The site on the molybdopterin synthase sulfur carrier subunit posed a mixed chemical problem. An antibody Fv had to meet exposed hydrophobic side chains, charged and polar neighbours, and a tail ending in two glycines that offered little but backbone.

Target sequence: MTTDNTIVVKFFARLREELDTATLEIEAEPGLTAGRLLQDLAAKGGNWAQLDGAQPVMIAVNQVMTKPEKELQAGDEVAFFPPVTGG

Starting Fv: VH: QVQLVQSGAEVKKPGSSVKVSCKASGYEYDDYVTSWVRQAPGQGLEYLGIIVDGLGILNYNEKFKGRVTITADKSTSTAYMELSSLRSEDTAVYYCARTPMPEKPNEDGEPVWGQGTMVTVSS VL: DVVMTQSPLSLPVTLGQPASISCRSSQSLKNYYGFDFLYWFQQRPGQSPRRLIYKSGNRDSGVPDRFSGSGSGTDFTLKISRVEAEDVGVYYCMQSYEYPYTFGQGTKLEIK

Backbone model:
Amino acid sequence: MTTDNTIVVKFFARLREELDTATLEIEAEPGLTAGRLLQDLAAKGGNWAQLDGAQPVMIAVNQVMTKPEKELQAGDEVAFFPPVTGG
Amino acid sequence: QVQLVQSGAEVKKPGSSVKVSCKASGYEYDDYVTSWVRQAPGQGLEYLGIIVDGLGILNYNEKFKGRVTITADKSTSTAYMELSSLRSEDTAVYYCARTPMPEKPNEDGEPVWGQGTMVTVSS
Amino acid sequence: DVVMTQSPLSLPVTLGQPASISCRSSQSLKNYYGFDFLYWFQQRPGQSPRRLIYKSGNRDSGVPDRFSGSGSGTDFTLKISRVEAEDVGVYYCMQSYEYPYTFGQGTKLEIK
Repeated sequence: MTTDNTIVVKFFARLREELDTATLEIEAEPGLTAGRLLQDLAAKGGNWAQLDGAQPVMIAVNQVMTKPEKELQAGDEVAFFPPVTGG
Repeated sequence: QVQLVQSGAEVKKPGSSVKVSCKASGYEYDDYVTSWVRQAPGQGLEYLGIIVDGLGILNYNEKFKGRVTITADKSTSTAYMELSSLRSEDTAVYYCARTPMPEKPNEDGEPVWGQGTMVTVSS
Repeated sequence: DVVMTQSPLSLPVTLGQPASISCRSSQSLKNYYGFDFLYWFQQRPGQSPRRLIYKSGNRDSGVPDRFSGSGSGTDFTLKISRVEAEDVGVYYCMQSYEYPYTFGQGTKLEIK
């Protein structure tokens, strides 16, 4: 049996379309936060660079909205999507 | 133009539940958020929770987490908020609001508010 | 939870004069992109809330230009350059930086 050490990353709405990516998997690592993951993804360049500050990005971990400081763990599902407000 | 029409006023006994609906009509965006906010008589505004429609992403105010259920039915453009185990302090006007997700940097979608639903909890 | 503190809570104003409402948050509302997630709402008597200002200083469509927002980080201000009779109501600041989203206590604006 292999140990699953991955994090599933999903992109929604305009981010999915602009990045031409709905889902990807990354390796979990100690101390990885949602914010650092965004920076790592932005380093891919092109349209990915928007993840590093040009536009706000909202974060959910396991379908609960969270902050960039949230530490990620193996088995987490991370979603990135455009900003939402409550009204 | 989107309009939000909420279900009618309710009088409830303590310990029961209420389910308020919020139906959108007119032009709709593909991606939006539905929010639920309440206002006790003479008091300020308080969020209950939100749902990102179509994505299933929820966030509840922890004050109400065990008692609030927020759902949406995309086929009827209707959102629902159910509050269980009602108490007298839950007497309030309950509002829904719908906010489209932003289309440009540094821009927010403009919210549309329902007319409010008065829920009175009395024995 | 982020606490939003408004001042004053009651604001009597003479018609045609300016009004200013302060809002302070218990933590910075600026995200790492540099946007302040601070909003201003107006609630006229008997009506649903209406958003006036998003992200500190941006007016929604249809909001008169006598309304302006400013501030950053933890300190924000809503100004009305010349109060009109239709401006009577309660004004709320709100933050959407951290869930649960929270409102200030409200500032009741009245004509004296």

Nothing was measured at the bench: all structures and effects on binding were computed. Numbering runs sequentially along each chain; binder residues are marked VH or VL, and unmarked residues belong to the target.

## Mutant 1: VH 111

With valine in place of VH Pro111, predicted binding was about as strong as in the starting design, which remained the running best. The CDR-H3 proline had rested against the terminal Gly87. The mutant could not be placed reliably, so the valine's contacts were unknown.

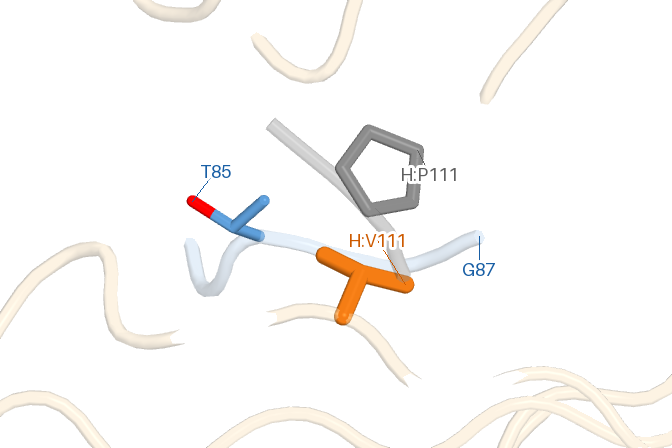
Valine in place of VH Pro111, with the old side chain gray, the new one orange, and target Thr85 and Gly87 blue. Here and below, any dashes link polar atoms that lie close in one sampled model; the text follows the consensus of the predictions, so the two can differ.

## Mutant 2: VH 31, 33, 57 and VL 32

Asparagine in place of VH Asp31, alanine in place of VH Val33, valine in place of VH Ile57 and lysine in place of VL Tyr32 left the modelled interaction about level with the running best. VL Lys32 formed a salt bridge with Asp52, VH Ala33 still met Val84, and VH Asn31 only grazed the target. VH Val57 gained Gln63 and Val64 but lost Phe81, which VH Leu55 picked up. None was kept.

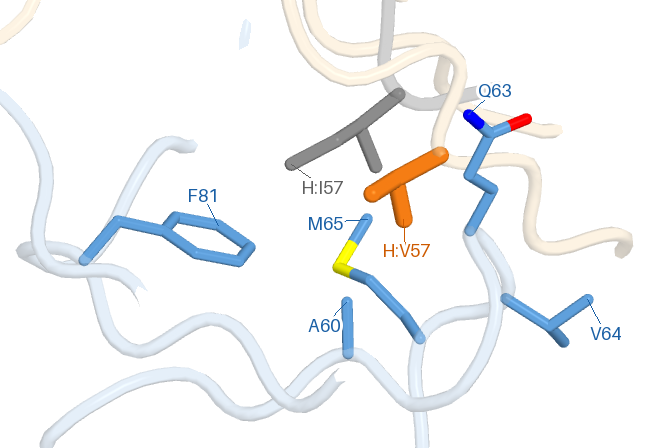
Valine in place of VH Ile57, with target Ala60, Gln63, Val64, Met65 and Phe81.

## Mutant 3: VH 35 and 99

With isoleucine in place of VH Ser35 and leucine in place of VH Thr99, predicted affinity sank below the running best, and both were dropped. The serine had hydrogen-bonded to the Gly86 backbone, while the threonine brushed the tail. Larger side chains may have crowded this space, though no reliable structure confirmed it.

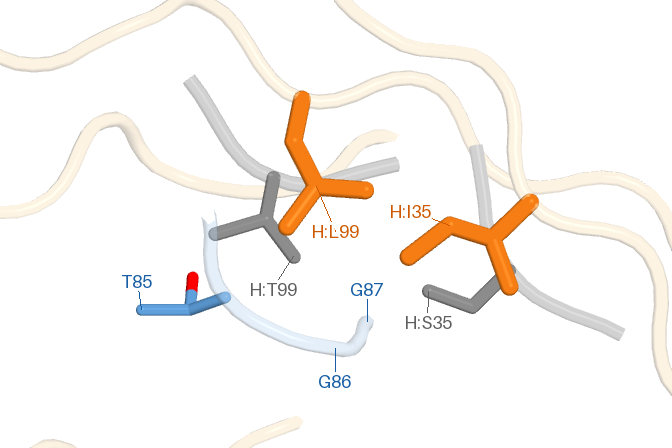
Isoleucine in place of VH Ser35 and leucine in place of VH Thr99, with target Thr85, Gly86 and Gly87.

## Mutant 4: VH 102 and VL 31, 35, 99

With glutamate in place of VH Pro102, tyrosine in place of VL Asn31, and leucine in place of both VL Phe35 and VL Tyr99, computed binding was stronger. VH Glu102 kept the contact with Pro82 and added a salt bridge to Arg14. VL Tyr31 and VL Leu35 settled against Pro56, and VL Leu99 against Met65, where their predecessors had made little or no contact. Charge pairing and added nonpolar contact could both have helped, but no substitution was isolated. This became the running best.

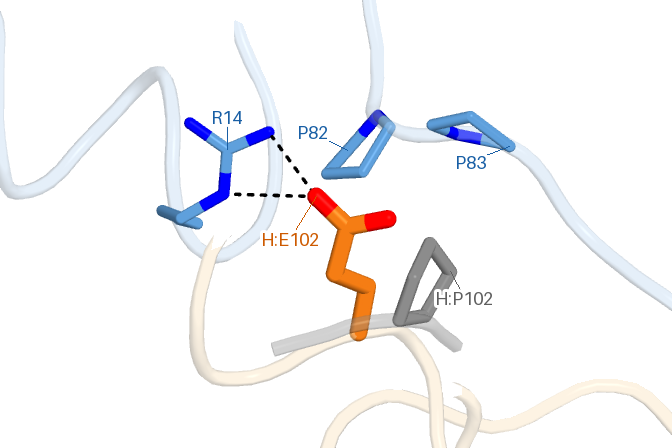
Glutamate in place of VH Pro102, with target Arg14, Pro82 and Pro83.

## Mutant 5: VH 58

Relative to the running best, tyrosine in place of VH Leu58 made little difference to the predicted interaction and was not kept. The backbone hydrogen bond to Gln63 persisted, joined by another to Met65 and by packing against Val64. Elsewhere, VH Glu102 lost Pro82, possibly offsetting those gains.

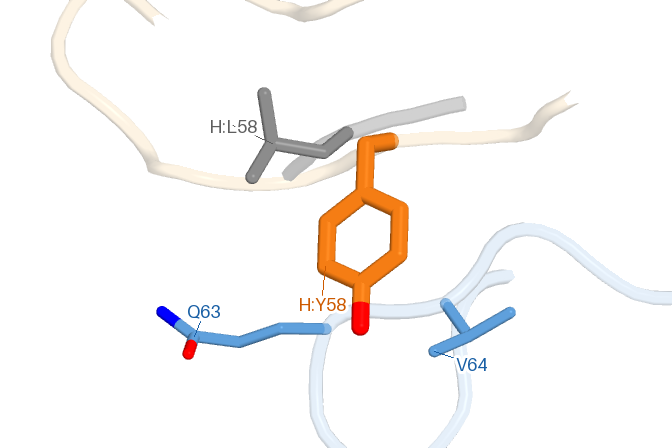
Tyrosine in place of VH Leu58, with target Gln63 and Val64.

## Mutant 6: VH 31 and VL 101

With asparagine in place of VH Asp31 and phenylalanine in place of VL Tyr101, expected affinity stayed roughly level. The asparagine gave up a salt bridge to Arg16, and the phenylalanine a hydrogen bond to the Val84 backbone. Packing against Ala13 and the tail survived, suggesting that those polar contacts contributed little overall. Neither was kept.

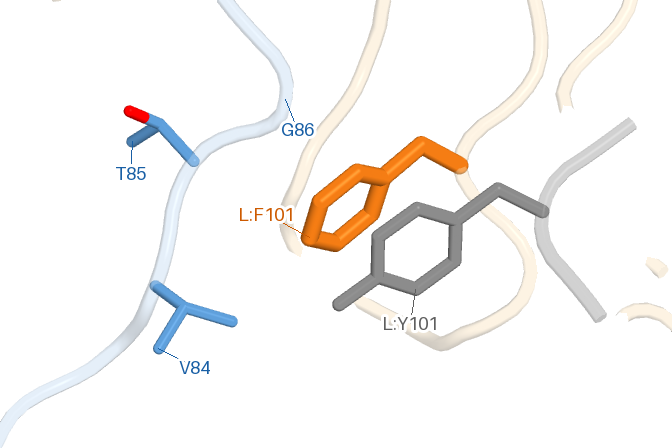
Phenylalanine in place of VL Tyr101, with target Val84, Thr85 and Gly86.

## Mutant 7: VL 31

With methionine in place of VL Tyr31, modelled binding was about as strong as in the running best. Both side chains lay against Pro56, so an aromatic ring appeared unnecessary there. The tyrosine stayed.

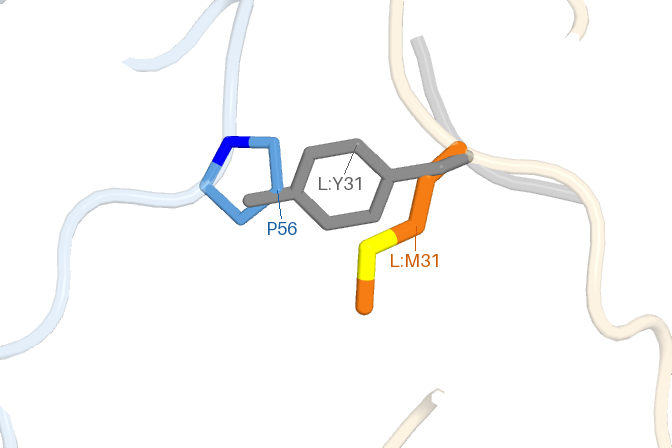
Methionine in place of VL Tyr31, with target Pro56 and the old binder laid onto the new pose.

## Mutant 8: VH 57 and 99

Valine in place of VH Ile57 and serine in place of VH Thr99 neither strengthened nor weakened the predicted interaction appreciably, and were set aside. The isoleucine had covered Ala60, Gln63 and Phe81, whereas valine only skimmed Gln63. The serine lost threonine's hydrogen bond to the Gly87 backbone. These thinner contacts did not explain the level result.

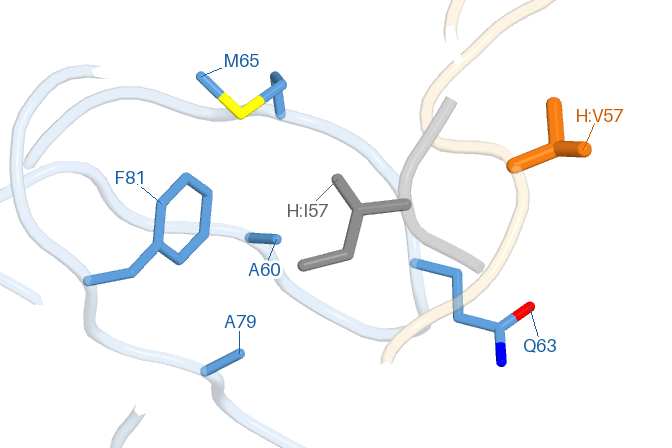
Valine in place of VH Ile57, with target Ala60, Gln63, Met65, Ala79 and Phe81.

## Mutant 9: VL 35

With tryptophan in place of VL Leu35, computed affinity stayed near the running best, and leucine was retained. Tryptophan preserved the Pro56 contact and hydrogen-bonded to the Ala54 backbone, while VH Ile50 lost Met65. The new bond may merely have replaced one to water.

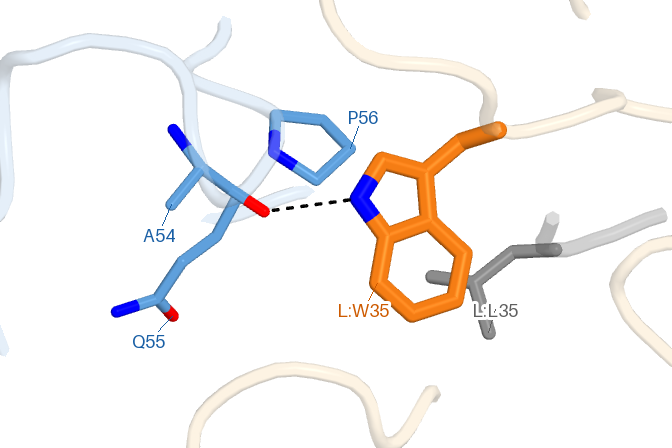
Tryptophan in place of VL Leu35, with target Ala54, Gln55 and Pro56.

## Mutant 10: VL 32 and 33

With lysine in place of VL Tyr32 and asparagine in place of VL Tyr33, predicted binding was stronger, giving a new running best. Lysine turned a marginal contact into a salt bridge with Asp52 and packing against Gly53. Asparagine surrendered tyrosine's packing and its hydrogen bond to the Gly53 backbone, but VL Tyr31 reached Gln55 and VH Leu58 gained a backbone hydrogen bond with Met65. The same salt bridge had accompanied no gain in mutant 2, so lysine alone could not be credited.

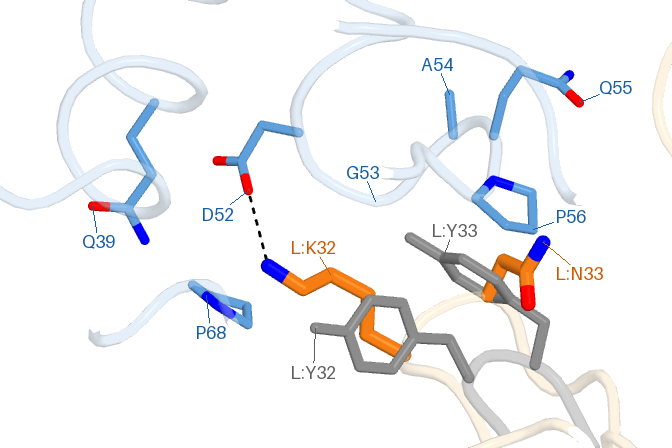
Lysine in place of VL Tyr32 and asparagine in place of VL Tyr33, with target Asp52 through Pro56.

## Mutant 11: VH 105 and VL 39

Relative to the running best, histidine in place of VH Pro105 and leucine in place of VL Tyr39 left the modelled interaction much the same. Histidine kept proline's contacts with Arg14 and Gln55 and added a hydrogen bond to Arg14. Leucine met Thr85 as tyrosine had. Both positions seemed tolerant, but neither substitution went forward.

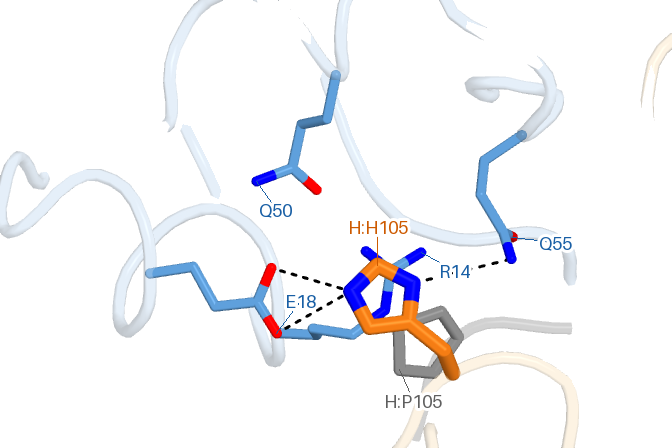
Histidine in place of VH Pro105, with target Arg14, Glu18, Gln50 and Gln55.

## Mutant 12: VH 33, 50, 106 and VL 32

With phenylalanine in place of VH Val33, histidine in place of VH Ile50, aspartate in place of VH Asn106 and serine in place of VL Lys32, predicted affinity fell far below the running best. VH Val33 and VH Ile50 had both contacted Val84, VH Asn106 had hydrogen-bonded to Gln55, and VL Lys32 had paired with Asp52. Rings crowding Val84 were a plausible cause, as were lost polar contacts, but no dependable structure emerged. All were discarded.

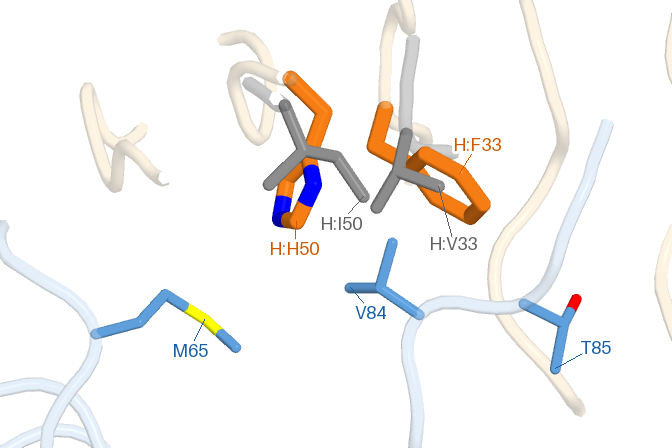
Phenylalanine in place of VH Val33 and histidine in place of VH Ile50, with target Met65, Val84 and Thr85.

## Mutant 13: VH 99 and 101

With alanine in place of VH Thr99 and leucine in place of VH Met101, computed binding roughly matched the running best, which stood. Leucine covered Ala13, Phe81 and Val84 as methionine had, and alanine met Thr85. VH Ser35 lost Gly86 and VH Glu102 lost its salt bridge, perhaps balanced by new hydrogen bonds from the VH Pro100 backbone to Thr85 and from VL Asn33 to Gln55.

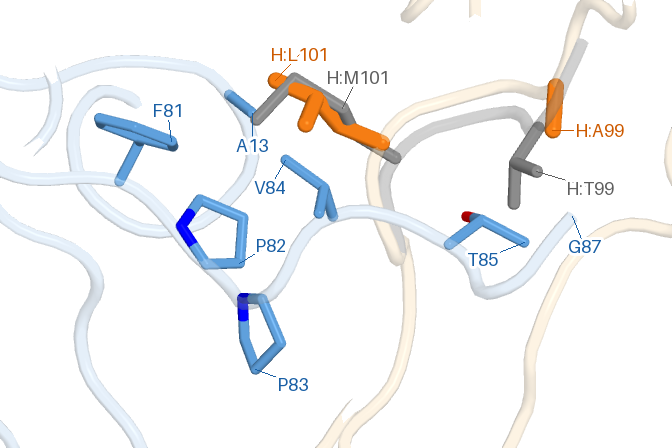
Alanine in place of VH Thr99 and leucine in place of VH Met101, with target Ala13, Phe81, Val84 and Thr85.

## Mutant 14: VH 31, 102, 108 and VL 96

Methionine in place of VH Asp31, tryptophan in place of VH Glu102, and leucine in place of both VH Asp108 and VL Ser96 weakened the predicted interaction and were dropped. Tryptophan lost Arg14 and Pro82, and methionine scarcely reached Ala13. Both leucines met Thr85, while VH Ser35 lost Gly86 and VL Tyr101 lost Thr85. Mutant 13 had tolerated some of these losses, so their accumulation, or extra bulk beside the tail, may have mattered.

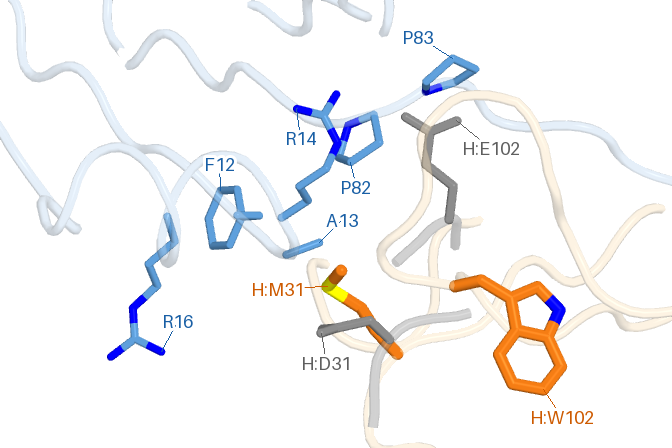
Tryptophan in place of VH Glu102 and methionine in place of VH Asp31, with target Phe12, Ala13, Arg14 and Pro82.

## Mutant 15: VH 57

With valine in place of VH Ile57, expected affinity rose far above the running best, and the substitution was kept. Valine retained Ala60, Gln63, Met65 and Phe81, while VH Val52 and VH Met101 gained Phe12 and VH Leu55 gained Phe81. Removing one methyl group may have let neighbouring residues seat more closely. Valine had brought no net gain in mutants 2 and 8, so its benefit apparently depended on the rest of the sequence.

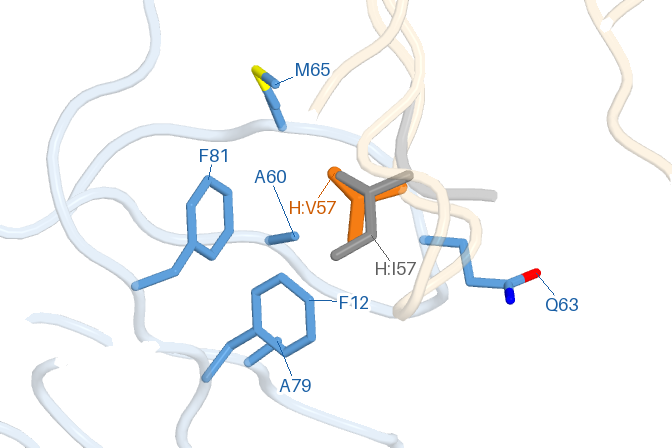
Valine in place of VH Ile57, with target Phe12, Ala60, Gln63, Met65, Ala79 and Phe81.

## The resulting design

Mutant 15 was the best overall, combining its valine with the substitutions of mutants 4 and 10. It had a confidently modelled interface and was predicted to bind far more strongly than the start.

Final Fv: VH: QVQLVQSGAEVKKPGSSVKVSCKASGYEYDDYVTSWVRQAPGQGLEYLGIIVDGLGVLNYNEKFKGRVTITADKSTSTAYMELSSLRSEDTAVYYCARTPMEEKPNEDGEPVWGQGTMVTVSS VL: DVVMTQSPLSLPVTLGQPASISCRSSQSLKYKNGLDFLYWFQQRPGQSPRRLIYKSGNRDSGVPDRFSGSGSGTDFTLKISRVEAEDVGVYYCMQSYELPYTFGQGTKLEIK

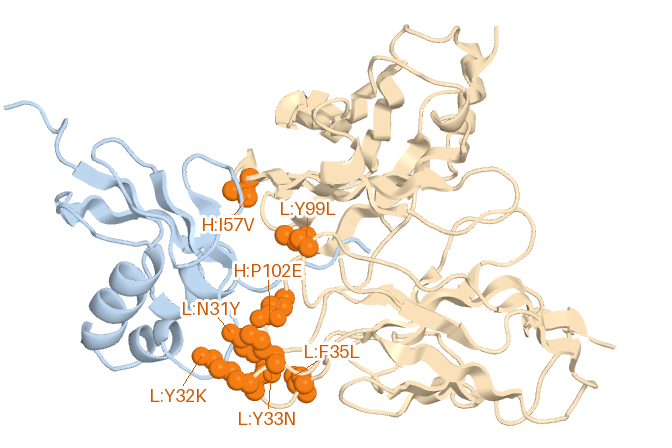
The whole final complex, with the target pale blue, the binder pale orange and side chains differing from the start as orange spheres.

## What the predictions favored

The predictions favored aliphatic side chains at VH 52, 55, 57 and 101 over the surface around Phe12 and Phe81, with valine at VH 57 the only gain traced to a single substitution. VH 58 paired with Gln63 and Met65 through its backbone. Nearby, the favored combinations placed glutamate at VH 102 opposite Arg14, tyrosine or methionine at VL 31 against Pro56, and lysine and asparagine at VL 32 and 33. That lysine ended up bonded to the Gly53 backbone, so its Asp52 salt bridge appeared optional.

The tail was held by VH Val33 and VH Ile50 at Val84, VH Ser35 at Gly86, and the aromatic VH Trp113, VL Phe41 and VL Tyr101. Small residues suited VH 99. Every predicted loss included added bulk beside this tail, at VH 33, 35, 50, 99 or 108 or VL 96. Although those substitutions were never tested singly, such crowding was the clearest thing to avoid.